# Side-chain swaps in a minibinder against a methionine–tRNA ligase

A binder for this site on the methionine–tRNA ligase of Nitrososphaeria has to reconcile two kinds of chemistry. The site's loops and strands mix lysine and arginine, which are costly to remove from water, with hydrophobic side chains that favor burial, while glycines leave stretches of polar backbone exposed.

The target sequence, possibly a single domain of the enzyme, was: MSKEVPFEEFSRLDIRIGKIVDAQQIAGSKKLIKLTIDIGGVMKTSVAGIGDNYKPDQLSSKLVAIVTNLKPRKVFGIESEVMILAALDGPNVSILQPDKQVSAGSKVT

The starting binder, a helical protein of 79 residues, was: NEEEELEELLERLDEMMMKVGEVAEKIDDPEVQKAYDEFDDAYEDLMSRPLFSEEKLKKLMKAYKKFMKALKKWIKENQ

Predicted complex (target, then binder):
């Protein structure tokens, strides 16, 4: 597990701050929330397993760190285009947010 | 290649989840619903992160077998 990763491999990830503009519980799912995320004028969909810790109405307008360049995949029949980043602490899931206010689309390094 | 194989697996897992969910929605049986809940928990755990693990996949397949067993029992009892 603990193999070192060259900086070049890390730098291939496109990580940005997105703004959650809509969040909906996915019908038939306990944990999955469909997020619509603004990445500086481009809207992307993320399906995130954070429903045990967040209700959809708590997520609107929040900023979150996202990985934008993973290959899209279908989850519960929905195409998930980007992945939000969250800390996992046992049963606790906490989305990663910028400490200070930044614009949607801001690069994360 | 491995990337294409993963994409195909993910597509098949999504199809399986959709079919199992459709069937379970129509069945008012405690054992079927409990097995569905376990399958759904395993599916959502596997699909909520980008990196697959053999352990998560094994858990999902085990839960699928339990669901199919509960379903076959229900069908036999309701024919």
């Amino acid at each position: 597990m603990s193999k070192e990763v060259p900086f070049e491999e890390f730098s291939r990830l496109d990580i940005r701050i997105g703004k959650i503009v809509d969040a909906q519980q996915i019908a038939g799912s306990k944990k999955l929330i469909k997020l619509t995320i603004d990445i500086g004028g481009v809207m992307k969909t993320s399906v995130a397993g954070i429903g045990d810790n967040y209700k959809p109405d708590q997520l609107s307008s929040k900023l979150v760190a996202i990985v934008t360049n993973l290959k899209p995949r279908k989850v519960f029949g929905i195409e998930s285009e980007v992945m939000i980043l969250a800390a996992l602490d046992g049963p606790n899931v906490s989305i990663l947010q910028p400490d200070k206010q930044v614009s949607a689309g801001s690069k994360v390094t | 290649n491995e990337e294409e194989e993963l994409e195909e697996l993910l597509e098949r897992l999504d199809e399986m989840m959709m079919k199992v969910g459709e069937v379970a929605e129509k069945i008012d049986d405690p054992e079927v619903q409990k097995a569905y809940d376990e399958f759904d928990d395993a599916y959502e755990d596997l699909m909520s992160r980008p990196l697959f693990s053999e352990e998560k996949l094994k858990k999902l397949m085990k839960a699928y077998k339990k669901f199919m067993k509960a379903l076959k029992k229900w069908i036999k009892e309701n024919q």

All structures and effects on binding were predicted by computation, and none was measured. In each round, a script made one or more swaps in the parent sequence, meaning the best binder up to that point.

## D37E

Variant D37E behaved in the prediction much like the starting sequence and was not kept. Neither could be placed reliably on the target, so lengthening this acidic side chain in helix 2 gave no contacts to interpret.

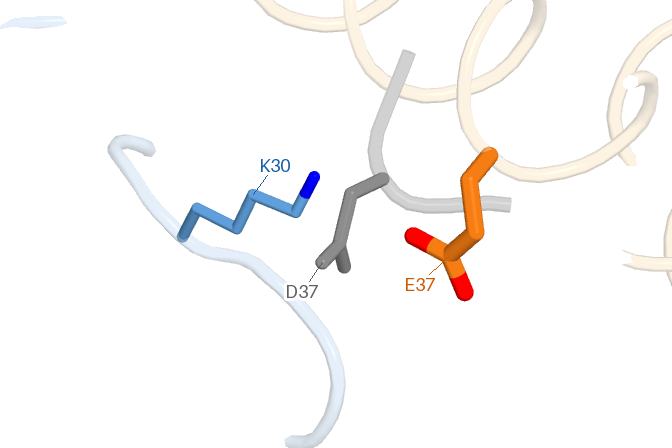
D37E and target Lys30, with the old side chain in gray, the new one in orange and the target residue in blue. Here and below, any dashes link polar atoms that lie close in one sampled model; a bond that most other predictions lack is treated as absent in the text.

## E44A

Carrying E44A, the modelled complex appeared far more stable, and this variant became the parent sequence. The binder now took up a defined position, with Ala44 of helix 2 resting against target Lys31 and Leu32. Although glutamate might seem a natural partner for lysine, the helix probably approached too closely here to accommodate a long, charged side chain.

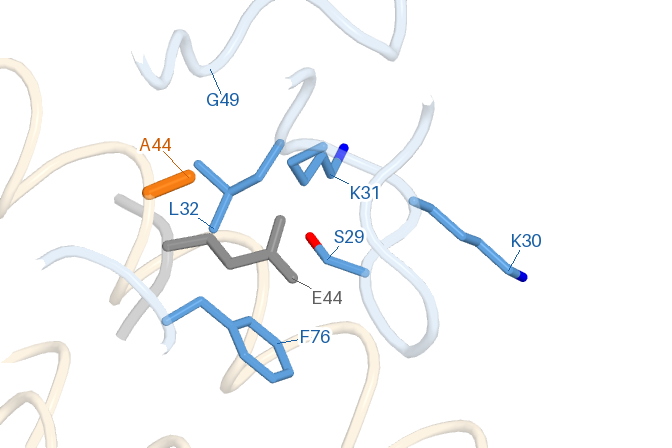
E44A with target Ser29, Lys30, Lys31, Leu32, Gly49 and Phe76.

## Y43I

The Y43I change seemed to hurt predicted binding badly and was discarded. Tyr43 of helix 2 had lain against target Leu32 and Val75 and hydrogen-bonded to the backbone of target Phe76. With isoleucine, no dependable binding mode remained, suggesting that hydrophobicity could not replace tyrosine's reach and hydroxyl group.

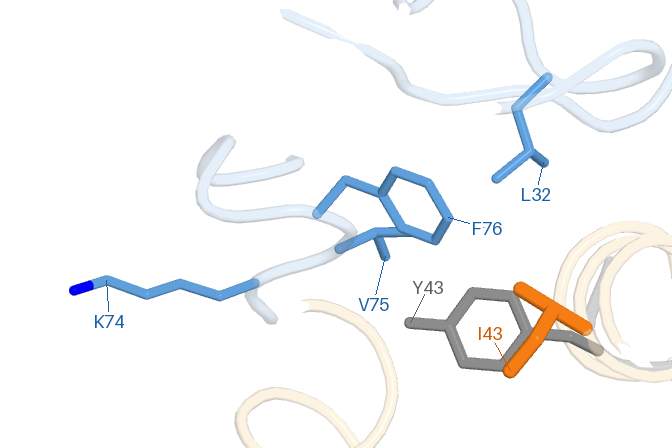
Y43I with target Leu32, Lys74, Val75 and Phe76.

## S48T

The S48T variant was expected to bind more tightly than the parent sequence, which it replaced. Ser48 of helix 2 had only grazed target Met83, whereas threonine met target Val47, Ala48 and Val75 and hydrogen-bonded to the backbone of target Gly49. Its extra methyl group plausibly improved packing without sacrificing the hydroxyl.

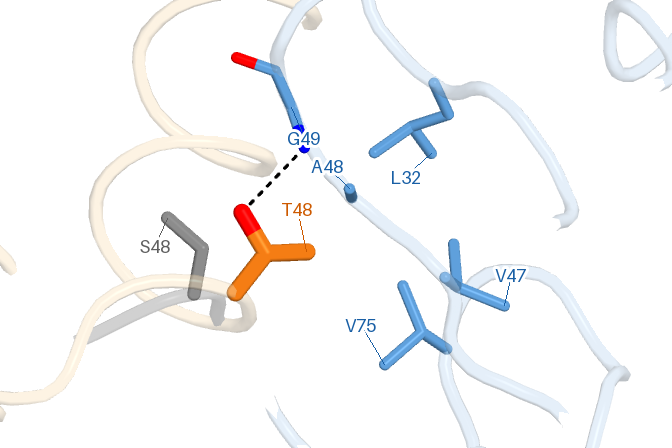
S48T with target Leu32, Val47, Ala48, Gly49 and Val75.

## M17H+M18L+D41S

Variant M17H+M18L+D41S behaved as a compromised binder in the prediction and was dropped. In helix 1, His17 still touched target Phe76, and Leu18 still touched target Phe76 and Gly77. In helix 2, Ser41 stayed against target Lys31 but lacked aspartate's salt bridge to it. Binder Asp40 and Thr48 also lost their packing with target Lys31 and Val47, respectively. The missing charge pair may have mattered, but no swap was isolated.

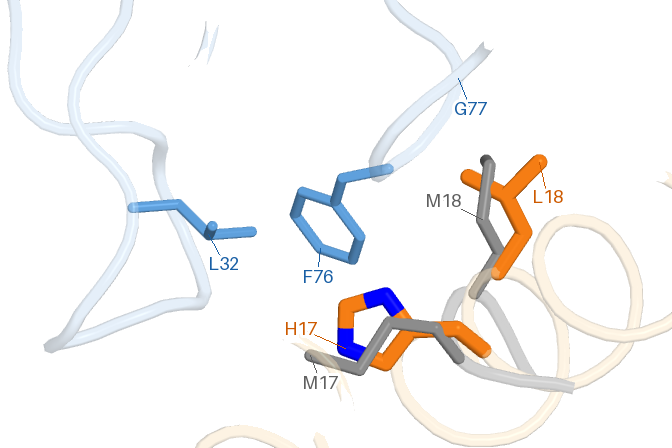
M17H and M18L with target Leu32, Phe76 and Gly77.

## Y36F

With Y36F, the computed complex appeared about as stable as that of the parent sequence, which was retained. Phenylalanine preserved this helix 2 position's contact with target Gly28 but gave up the hydrogen bond to its backbone, so that bond apparently contributed little.

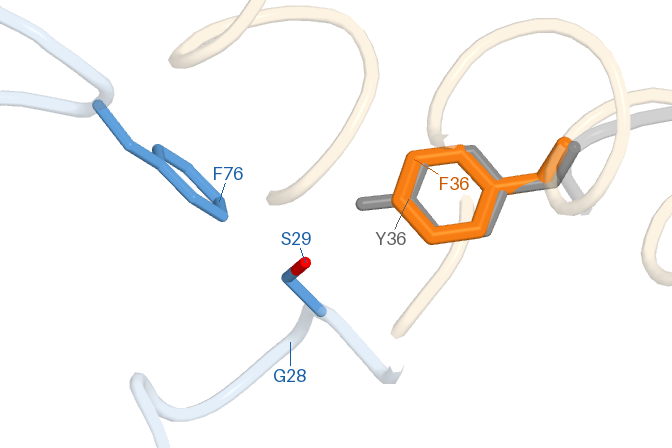
Y36F with target Gly28, Ser29 and Phe76.

## M47Y

The M47Y change seemed to harm modelled binding severely and was rejected. Met47 of helix 2 had contacted target Arg73 and Val75, with its own backbone hydrogen-bonded to the arginine. Tyrosine kept only the valine contact, and binder Asp40, Thr48 and Pro50 lost packing as well. A rigid ring may have displaced a segment that flexible methionine allowed to settle.

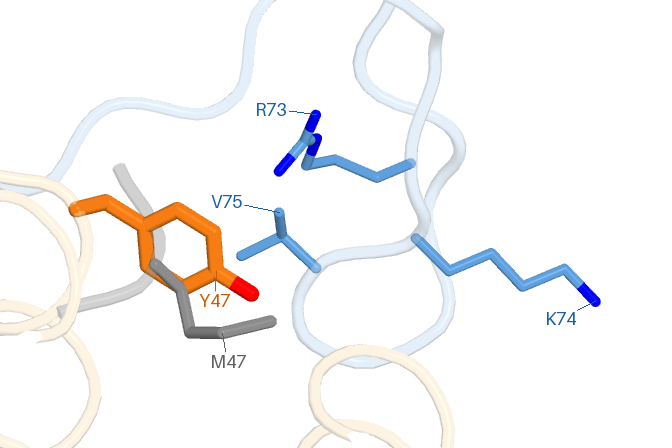
M47Y with target Arg73, Lys74 and Val75.

## M17F+D40W+A44H

The M17F+D40W+A44H variant was predicted to bind far less tightly than the parent sequence and was set aside. Asp40 of helix 2 had hydrogen-bonded to target Ser29 and the backbone of target Lys30, while binder Ala44 touched target Lys31 and Leu32 and binder Met17 touched target Phe76. With all three enlarged, the binder had no well-defined placement. Crowding was a plausible cause, although the swaps could not be judged separately.

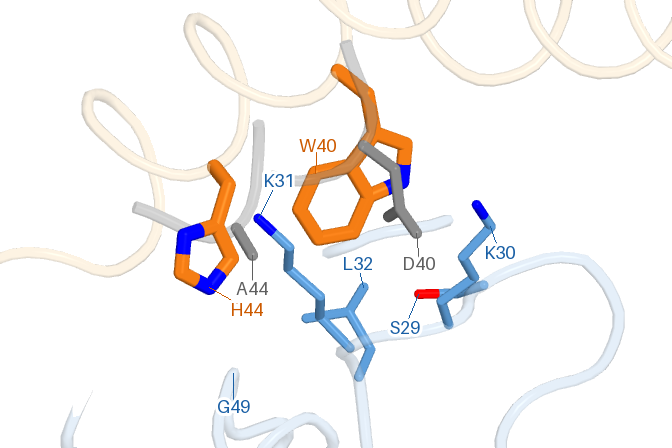
D40W and A44H with target Ser29, Lys30, Lys31, Leu32 and Gly49.

## E7P+D14L+Y43H

Variant E7P+D14L+Y43H behaved, by prediction, as a greatly compromised binder and was not kept. In helix 1, Glu7 had formed a salt bridge with target Lys71, and Asp14 had rested on target Lys74 while hydrogen-bonding to the target backbone at Phe76 and Gly77. Neither replacement made lasting contact, and binder Glu3 and Leu10 also lost their partners. Binder His43 touched target Phe76 without tyrosine's hydrogen bond. Any of these losses, or distortion of the helix by proline, could have contributed.

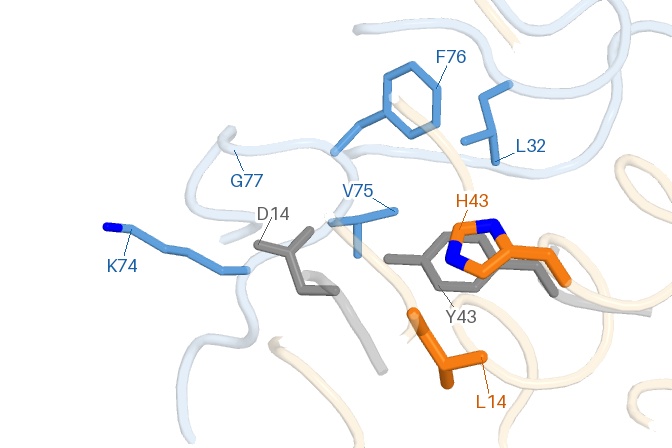
D14L and Y43H with target Leu32, Lys74, Val75, Phe76 and Gly77.

## M17L

Carrying M17L, the modelled complex appeared far less stable, so methionine stayed. Leucine still contacted target Phe76, but binder Leu10 and Asp14 lost their packing with target Arg73 and Lys74, respectively, while binder Glu25 reached target Gly28. The branched side chain may have shifted helix 1, though the local contact did not explain so large an effect.

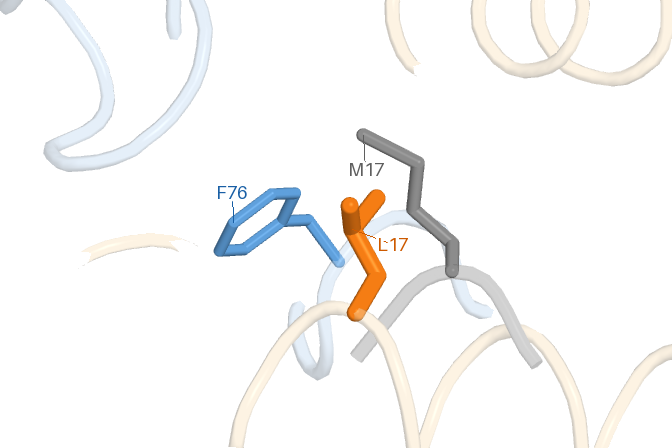
M17L with target Phe76.

## P50K

The P50K change seemed to hurt computed binding and was discarded. Pro50, in the loop after helix 2, had sat against target Met83, which lysine only brushed. A compact, nonpolar ring probably suited that methionine better than a flexible, charged chain.

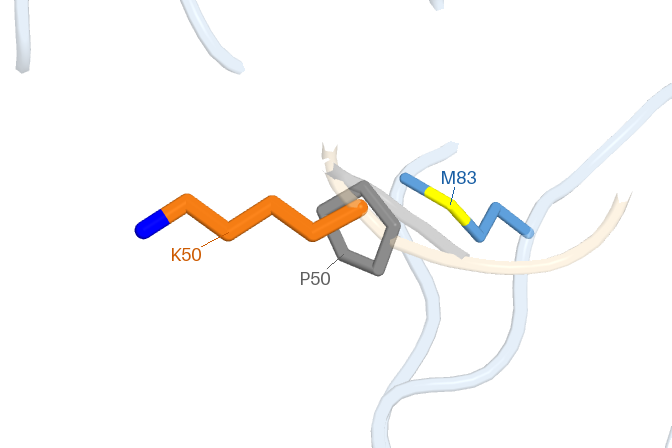
P50K with target Met83.

## L51M

The L51M variant was expected to bind about as well as the parent sequence and was not adopted. Neither side chain at this loop position engaged the target consistently.

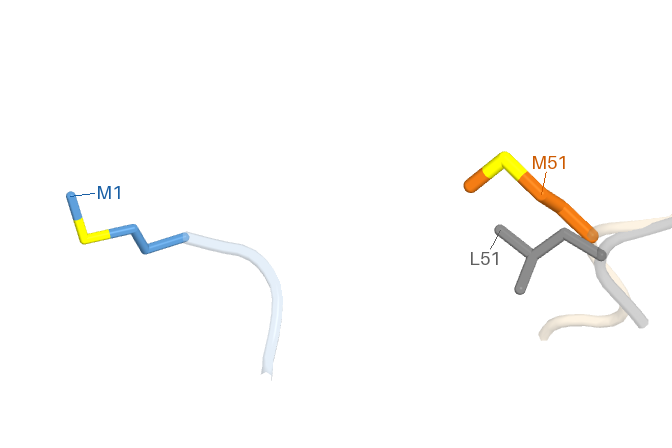
L51M with target Met1.

## D14M

Variant D14M behaved as a much poorer binder in the prediction and was dropped. Methionine touched target Phe76 but lacked aspartate's hydrogen bonds to the target backbone, and binder Tyr43 shifted its packing from target Val75 to Phe76. Nonpolar contact apparently could not compensate for leaving those backbone groups without their partner.

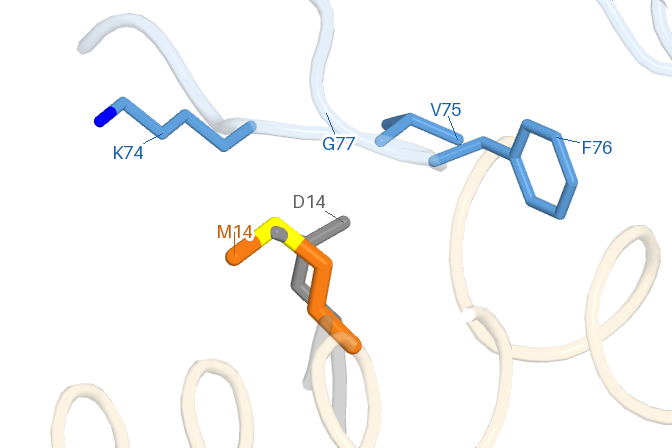
D14M with target Lys74, Val75, Phe76 and Gly77.

## D14V

With D14V, the predicted complex appeared far less stable, and aspartate was retained. Valine preserved the contact with target Lys74, but the backbone hydrogen bonds vanished and binder Tyr43 shifted as in the previous round. This again pointed to the carboxylate as the valuable part of binder Asp14.

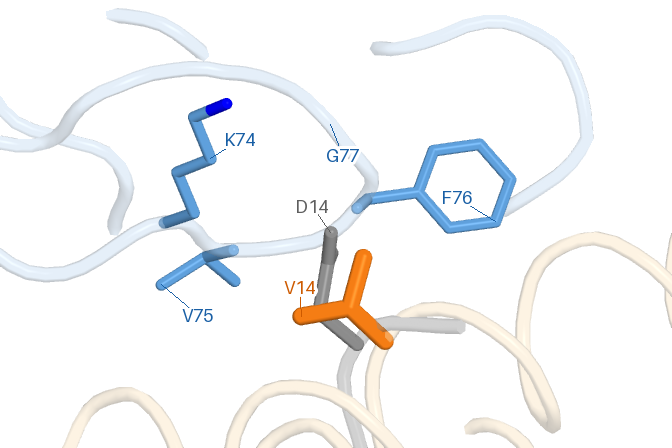
D14V with target Lys74, Val75, Phe76 and Gly77.

## D14E+A44V+L51F

The D14E+A44V+L51F change seemed to damage predicted binding greatly and was rejected. Binder Glu14 kept the hydrogen bonds to target Phe76 and Gly77, binder Val44 added contact with target Gly49, and binder Phe51 found no regular partner. Elsewhere, binder Asp37 moved its salt bridge from target Lys30 to Lys31, nearing the like-charged target Asp52, and binder Tyr36 and Tyr43 lost some packing. Extra length at position 14 or bulk at 44 may have disturbed the fit.

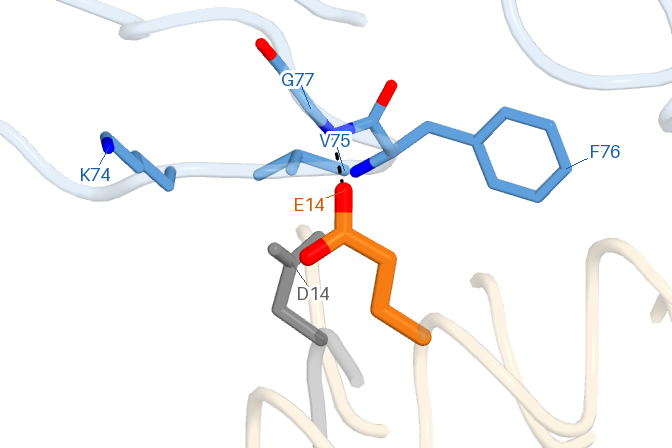
D14E with target Lys74, Val75, Phe76 and Gly77.

## G21Y

The G21Y variant was predicted to bind more tightly and became the parent sequence. Gly21 of helix 1 had made no persistent contact, whereas tyrosine spanned target Ala27 and Gly28 in one loop and Phe76 in another. Filling this space apparently outweighed the lost packing of binder Asp40 with target Lys31 and of binder Thr48 with target Val47.

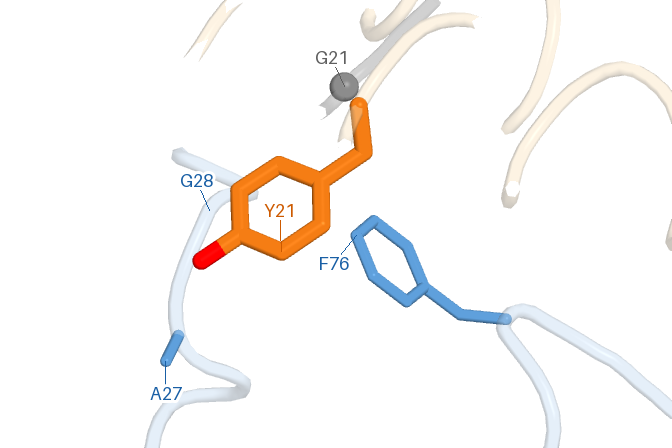
G21Y with target Ala27, Gly28 and Phe76.

## L10R+M18L+K56L

Variant L10R+M18L+K56L behaved as an improved binder in the prediction and was carried forward. In helix 1, Arg10 maintained contact with target Arg73 despite their like charges, and Leu18 touched target Gly77 as well as Phe76. Position 56 in helix 3 stayed out of the interface. Binder Asp45 gained a salt bridge to target Lys31, binder Tyr43 gained packing with target Phe76, and the backbone of binder Arg49 bonded to target Arg73, while hydrogen bonds to target Gly49 were lost. No single swap could be credited.

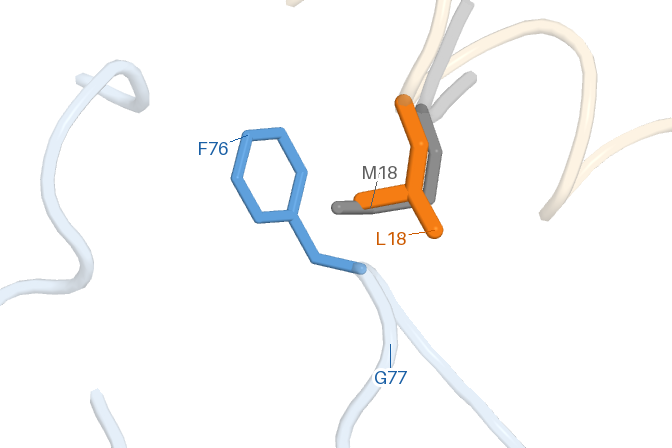
M18L with target Phe76 and Gly77.

## The resulting design and its interface

The best design carried L10R+M18L+G21Y+E44A+S48T+K56L and was predicted to bind far better than the starting sequence, through a confidently modelled interface.

Its sequence was: NEEEELEELRERLDEMMLKVYEVAEKIDDPEVQKAYDEFDDAYADLMTRPLFSEELLKKLMKAYKKFMKALKKWIKENQ

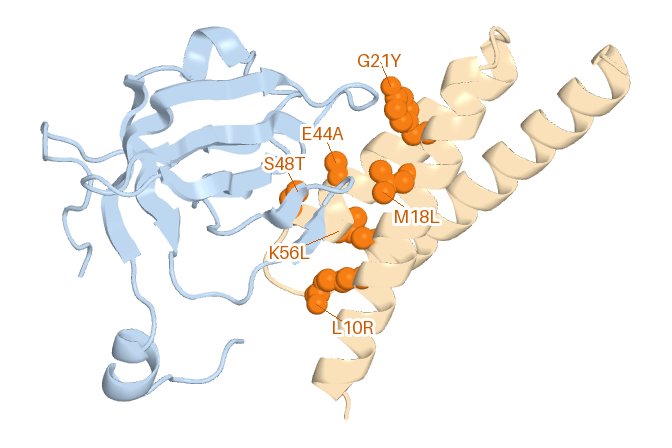
The final complex, with the target in pale blue, the binder in pale orange and side chains that differ from the start as orange spheres.

On helix 1, the predictions favored aspartate at position 14, hydrogen-bonded to the target backbone at Phe76 and Gly77, with methionine at 17 and tyrosine at 21 against target Phe76. On helix 2 and the following loop, they favored a small alanine at 44, tyrosine at 43, flexible methionine at 47, threonine at 48 and proline at 50. Around this core, acidic binder residues at 3, 7, 37, 41 and 45 paired with target lysines and binder Asp40 bonded to target Ser29, although their individual contributions were not established.

The predictions tolerated phenylalanine at binder position 36 and methionine at 51. They argued against nonpolar residues at 14, leucine at 17, isoleucine at 43, glutamate at 44, tyrosine at 47 and lysine at 50, and, less certainly, against added bulk at 40 and 44.